The target is a tellurite resistance TerB family protein from Streptomyces.

Target sequence: MALWDRFKESAATMQTQLNAKKNDLKSGAFRDASMAMCALVAAADGTVDPTERQRVAQLISTNDVLNNFPAADLQRRFDDALNKLAA

Starting minibinder sequence: SSEEKKLIKIAMINIVINIIALKFIFEEATSEASLKAAKKQIKEYIKAAKELIEAAEEVGMKPLAKILKKIRKELKKDHKEVEEELEELESS

Folding the sequences together gives this model.
């Protein structure tokens, strides 16, 4: 709880600075790198149960640095990356 | 606890997305102003990553901690490169 609050405060400050330069975040390379790393982190401990998958999908759809991309596209690319790790 | 591990994983995913965004925004930074901004932001993420690494290790999430340690090491290299570029600009 206290740890999450500290990360939220720090992340909000950093995210405000990133949003000011949002035009640089329209790159497909950024989208692809972000979704690949999301999948890698989500699967790092061996399993991604349905609840975790839904929480990550919600994070992806609500994260302001990713909102230049359609949420369905982000979710599809995340799922594809996750499936490749499982193979 | 299982709930604590889930929160740490979500925090790690969020910080990693922001770190990737930072790298894309400042990859081509060449002006003194943009390099100073990059230096400051990189240092803040180095500190945040350290705290999250420690939290992950405390609950036994070693694979996630290892990933973030590697990312933090790359950030330290980026910070030094930005410092060297700023010194070059200030001495010219």
């Amino acid at each position: 709880m206290a740890l999450w609050d500290r990360f939220k405060e720090s992340a909000a400050t950093m995210q405000t600075q990133l949003n000011a330069k949002k035009n640089d975040l329209k790159s497909g390379a950024f989208r692809d790198a972000s979704m690949a790393m999301c999948a890698l982190v989500a699967a790092a401990d061996g399993t991604v149960d349905p609840t975790e998958r839904q929480r990550v999908a919600q994070l992806i759809s609500t994260n302001d640095v990713l909102n230049n991309f359609p949420a369905a596209d982000l979710q599809r690319r995340f799922d594809d990356a996750l499936n490749k790790l499982a193979a | 606890s299982s709930e604590e591990k889930k929160l740490i994983k979500i925090a790690m995913i969020n910080i990693v997305i922001n770190i990737i965004a930072l790298k894309f925004i400042f990859e081509e930074a060449t002006s003194e102003a943009s390099l100073k901004a990059a230096k400051k932001q990189i240092k803040e993420y180095i500190k945040a990553a350290k705290e999250l690494i420690e939290a992950a290790e405390e609950v036994g999430m070693k694979p996630l901690a290892k990933i973030l340690k590697k990312i933090r090491k790359e950030l330290k290299k980026d910070h030094k490169e930005v410092e060297e570029e700023l010194e070059e600009l200030e001495s010219s």

All structures and binding outcomes here are computational predictions, and none has been measured.

The first design makes the edit Q41K in the binder's second helix, where Q41 lies against target Q17 and hydrogen-bonds to it. It comes out behind the starting sequence in the prediction, so the start remains the incumbent. The lysine finds no lasting partner, and losing the contact with Q17 is the likely cost.

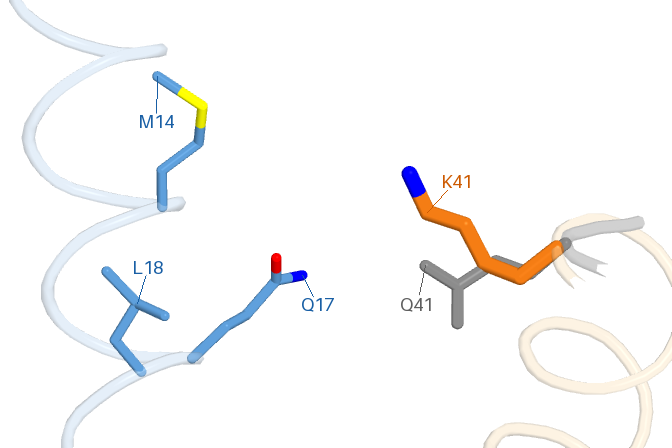
Q41K near target M14, Q17 and L18, with the old side chain in gray, the new one in orange and target residues in blue. Dashes in these pictures mark polar contacts in a single prediction; the discussion ignores those that don't recur across predictions.

N14Y/I25Q changes the first helix. N14 touches target L59 and hydrogen-bonds to N63, while I25 rests on target L18, K21 and L25. Predicted binding is about the same, and the incumbent stays. Y14 gives up the N63 bond but reaches target F7, A11 and Q15, and Q25 hydrogen-bonds to the backbone of target L18 and K21. Gains and losses may cancel.

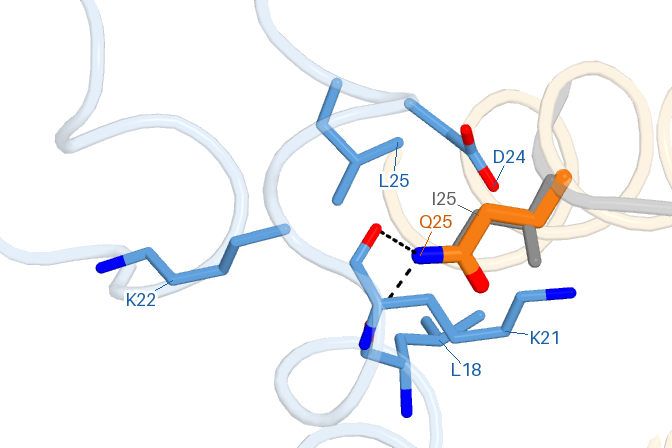
I25Q with target L18, K21, D24 and L25.

V16A/N18K alters first-helix residues that touch target M37 and L18, respectively. The pair is predicted to weaken binding and is dropped. A16 still reaches M37, and K18 trades L18 for a salt bridge with target D64. Elsewhere, binder I13 loses target A42, and binder K6 sits near the like charge of target R55. The new salt bridge apparently cannot make up for poorer packing.

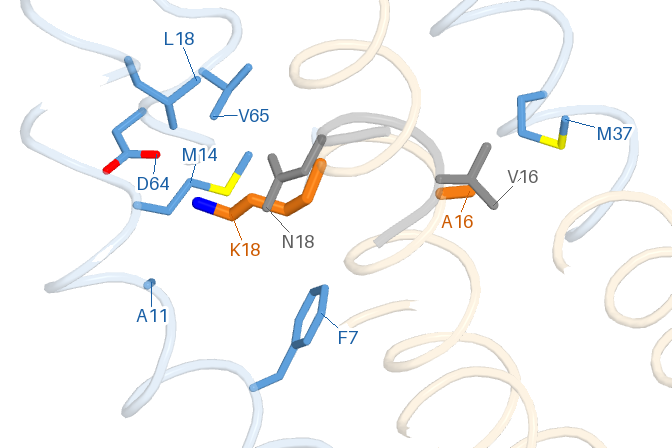
N18K and V16A with target residues including L18, M37 and D64.

In I10R/V16I, the edited residues are I10, which lies against target R55 and V56 from the first helix, and V16, on target M37. The edits are predicted to be tolerated, but do not displace the incumbent. I16 keeps M37. R10 forms a salt bridge with target E52, but sits close to the positive R55, and binder K9 loses its own bridge to E52. The arginine may simply replace one charge pair with another.

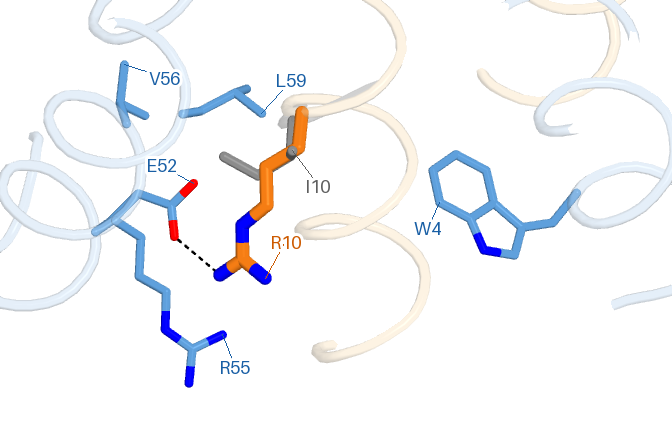
I10R with target E52, R55, V56 and L59.

Y45E/L86I replaces a second-helix tyrosine that touches target M14 and a third-helix leucine with no regular target contact. This design falls behind in the prediction and is set aside. E45 still meets M14, and I86 stays off the interface. A carboxylate is probably a poorer neighbor for methionine than an aromatic ring, though an effect of L86I on the binder's fold cannot be excluded.

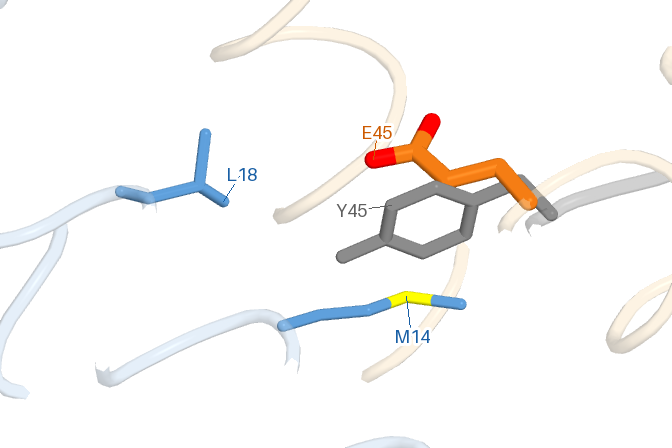
Y45E with target M14 and L18.

I10L, on its own, changes the isoleucine beside target R55 and V56. It is predicted to strengthen binding and becomes the incumbent. Leucine keeps both contacts and adds target W4, while binder A21 picks up target V65. Leucine branches farther from the backbone and suits a helix better than isoleucine, which may let it settle more comfortably here.

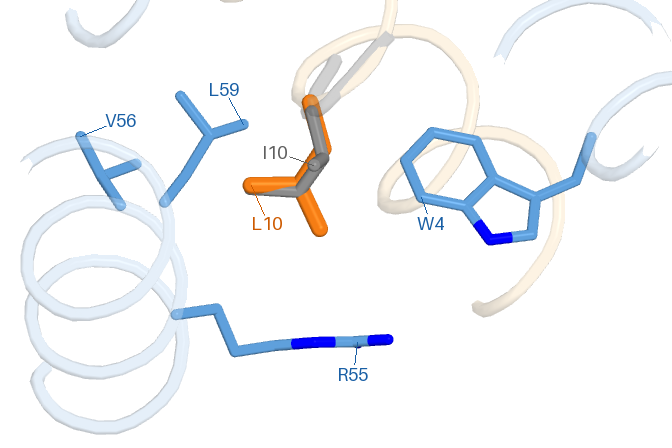
I10L with target W4, R55, V56 and L59.

K6R/A21L follows, both in the first helix. In the incumbent, K6 forms a salt bridge with target D49, and A21 sits among target L25, F30 and V65. The prediction puts this design behind, so neither edit is kept. R6 retains the bridge and adds target T51 and E52, while L21 has the same partners as alanine. However, binder L10, I13 and N14 lose target W4, V56 and N63, respectively. The extra bulk may nudge the helix out of place.

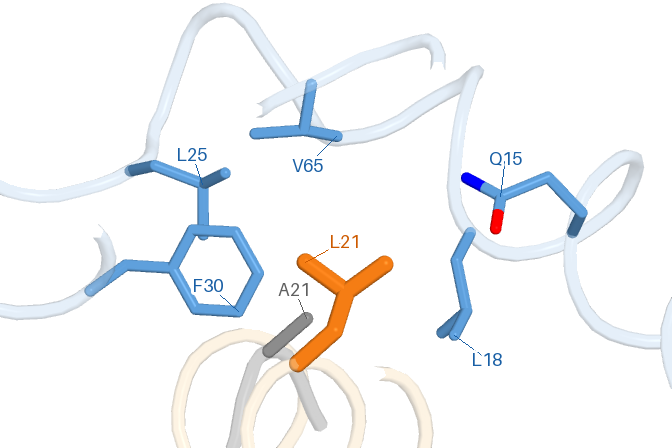
A21L with target L25, F30 and V65.

F24E replaces a ring late in the first helix that rests against target A29 and F30. The edit is predicted to be damaging and is discarded. Glutamate touches target L25 and F30 and hydrogen-bonds to S27, but loses A29. That bond is probably a poor exchange for placing a charge on a hydrophobic patch.

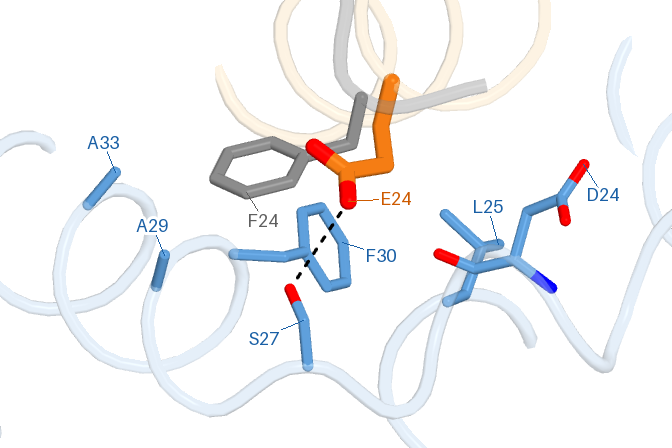
F24E with target L25, S27, A29 and F30.

F24E/E28Q combines that replacement of the ring on target A29 and F30 with an edit to a loop residue that has no stable target contact. It too trails the incumbent in the prediction. E24 makes the same contacts as before, and Q28 hydrogen-bonds to the backbone of target D24. Removing a nearby negative charge and adding a bond does not appear to compensate for the missing ring.

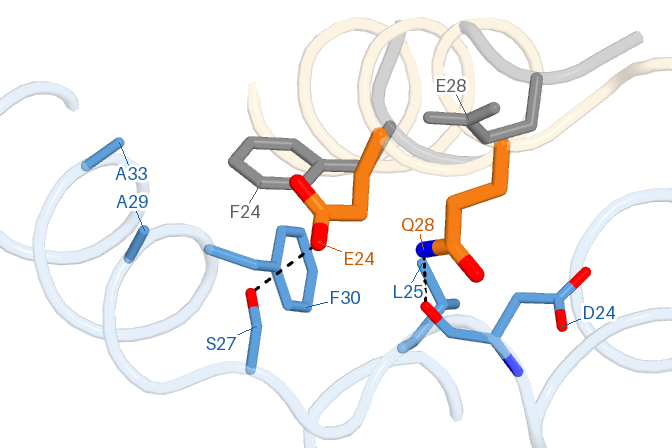
F24E and E28Q with target D24, S27, A29 and F30.

E51F changes a second-helix glutamate that forms a salt bridge with target R6 and touches F7. Predicted binding is essentially unchanged, and the incumbent stands. The ring meets target L3, W4 and F7, but the bridge is gone, and binder L7 and L10 both lose W4. Hydrophobic contact seems to be redistributed more than increased.

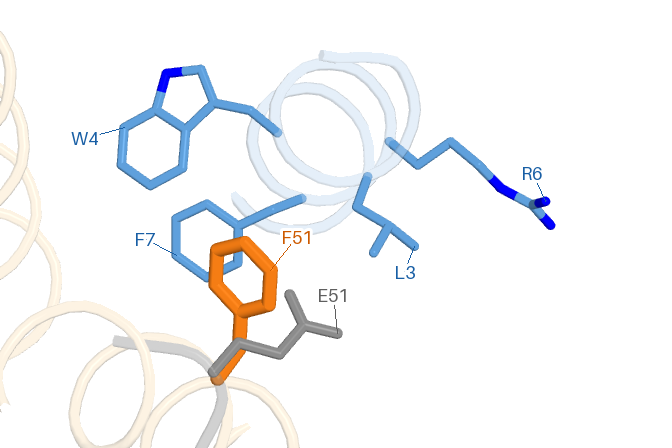
E51F with target L3, W4, R6 and F7.

A48N enlarges a second-helix alanine that only grazes target F7 and M14. The edit is predicted to be neutral and is not carried forward. Asparagine touches M14 but makes no hydrogen bond to the target, so its amide probably has little to offer these nonpolar neighbors.

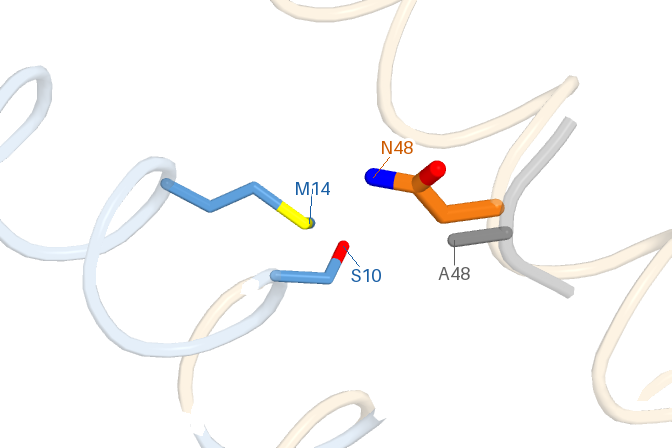
A48N with target S10 and M14.

Q41M/A55L edits the second helix at two places. In the incumbent, Q41 has only marginal contact with target M14, Q17 and L18, and A55 just brushes target L3. The design comes out ahead in the prediction and takes over as incumbent. M41 lies against target Q17 and L18, and L55 against target L3 and W4. Both plausibly fill loose spots with hydrophobic surface, though their contributions cannot be separated. Unlike the lysine tried earlier, methionine offers length without a charge.

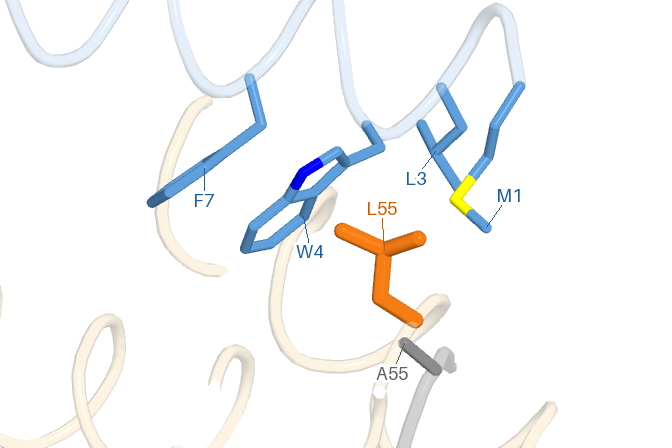
A55L with target M1, L3, W4 and F7.

A37S/E51M also falls in the second helix. A37 has no consistent target contact, and E51 now touches target L3 and F7. Together the edits are predicted to be advantageous, and both enter the incumbent. S37 only skims target K21, while M51 keeps L3 and F7 and lies alongside target R6. A flexible nonpolar chain may fit here more easily than the phenylalanine did, but the surrounding binder has changed since then, and the serine may share the credit.

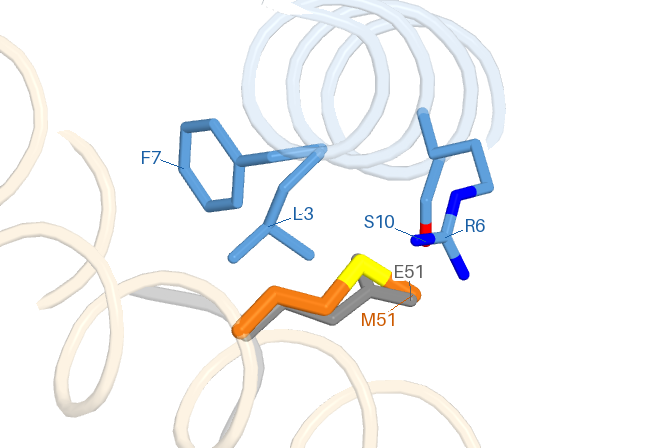
E51M with target L3, R6, F7 and S10.

I20V/P63N changes a first-helix isoleucine set among target F30, A33, S34 and M37, and a third-helix proline on target A44. This is predicted to weaken binding sharply, and the incumbent is retained. V20 keeps the same neighbors, and N63 adds hydrogen bonds to target A44 and D45. Meanwhile, binder K9 loses its salt bridge to target D45, and binder N14 and N18 lose their bonds to target Q15 and N63, respectively. A less completely filled pocket, or a shift after losing the rigid proline, could be responsible.

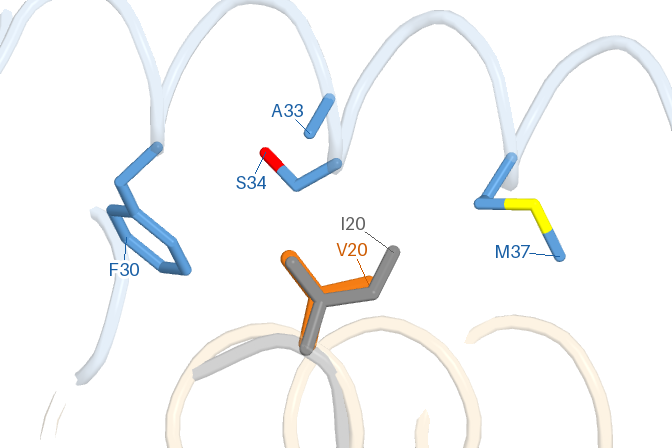
I20V with target F30, A33, S34 and M37.

F24E/P63N replaces both the ring on target A29 and F30 and the proline on target A44. It comes out behind in the prediction and is dropped. E24 again hydrogen-bonds to target S27, and binder N63 bonds to the backbone of target A44. Since F24E was already unfavorable alone, this says little about P63N beyond its failure to offset that edit.

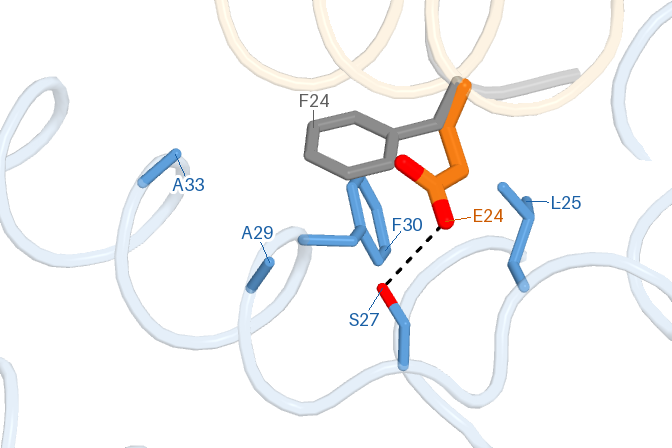
F24E with target S27, A29, F30 and A33.

K9Y/Y45I touches both of the first two helices. K9 forms salt bridges with target D45 and E52 and hydrogen-bonds to the backbone of A42, while Y45 now covers target M14 and L18. The design lands far behind the incumbent in the prediction. Y9 touches target A42 and V56 but makes none of the lysine's polar bonds, and I45 no longer reaches L18. Leaving the acidic pair without its positive partner is a likely cause, although the smaller residue at 45 may contribute.

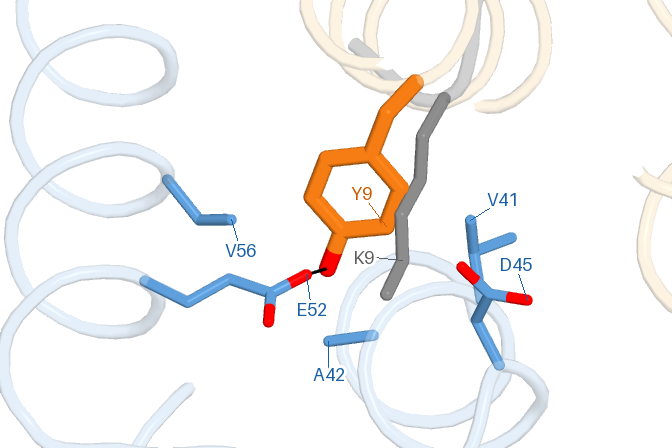
K9Y with target A42, D45, E52 and V56.

E3Q/M51W changes a first-helix glutamate that forms a salt bridge with target R55, and the methionine against target L3, R6 and F7. Binding is predicted to weaken, so the incumbent holds. Q3 has no persistent target contact, while W51 keeps the methionine's partners and adds target S10. The lost bridge, the bulky ring or both may account for the decline.

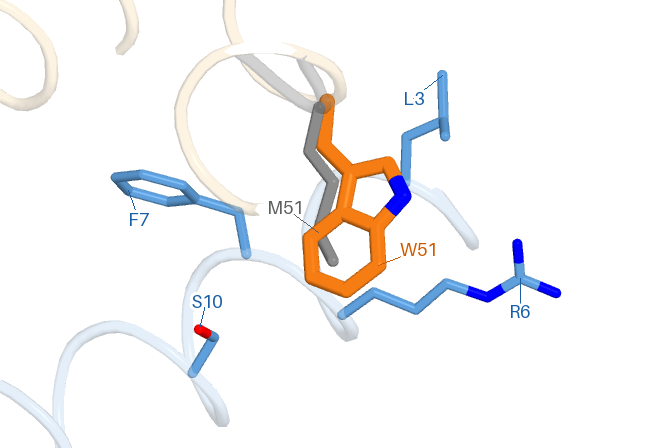
M51W with target L3, R6, F7 and S10.

The best design overall carries I10L/A37S/Q41M/E51M/A55L. It comes out far ahead of the start in the prediction, and its modelled interface has high confidence.

Final sequence: SSEEKKLIKLAMINIVINIIALKFIFEEATSEASLKSAKKMIKEYIKAAKMLIELAEEVGMKPLAKILKKIRKELKKDHKEVEEELEELESS

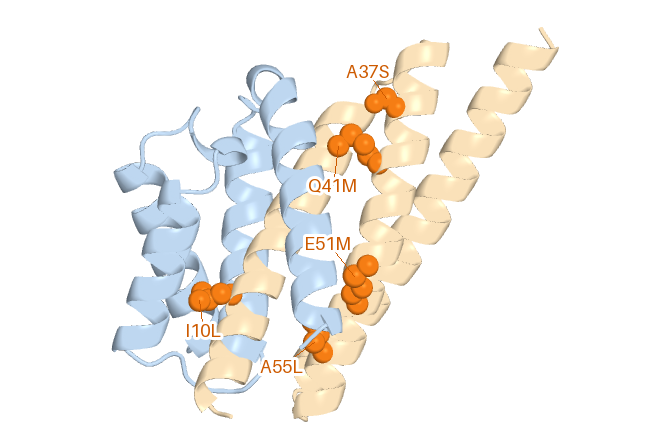
The final complex, with the target in pale blue, the binder in pale orange and side chains that differ from the start as orange spheres.

For this target, the predictions favor a largely hydrophobic first helix with a few well-placed polar residues. Binder L10, I13, I17 and I20 run along target V56, L59, C38 and M37, and A21 and F24 meet the patch around target F30. Leucine is preferred to isoleucine at 10, and phenylalanine to glutamate at 24. Keeping A21 small and I20 full-sized also looks prudent, though both were changed only in pairs. The polar contacts to preserve are binder K9 with target D45 and E52, binder E3 with target R55, and the bonds from binder N14 and N18 to target Q15 and N63.

On the second helix, the predictions favor nonpolar side chains long enough to reach the target: methionine at 41 and tyrosine at 45 toward target M14, Q17 and L18, and methionine at 51 and leucine at 55 toward target L3, W4 and F7. On the third, proline remains the safer choice at 63, beside target A44. The predictions argue against placing charges on hydrophobic patches, giving up established salt bridges at 3 and 9, and assuming that a larger ring or an extra hydrogen bond will improve the fit.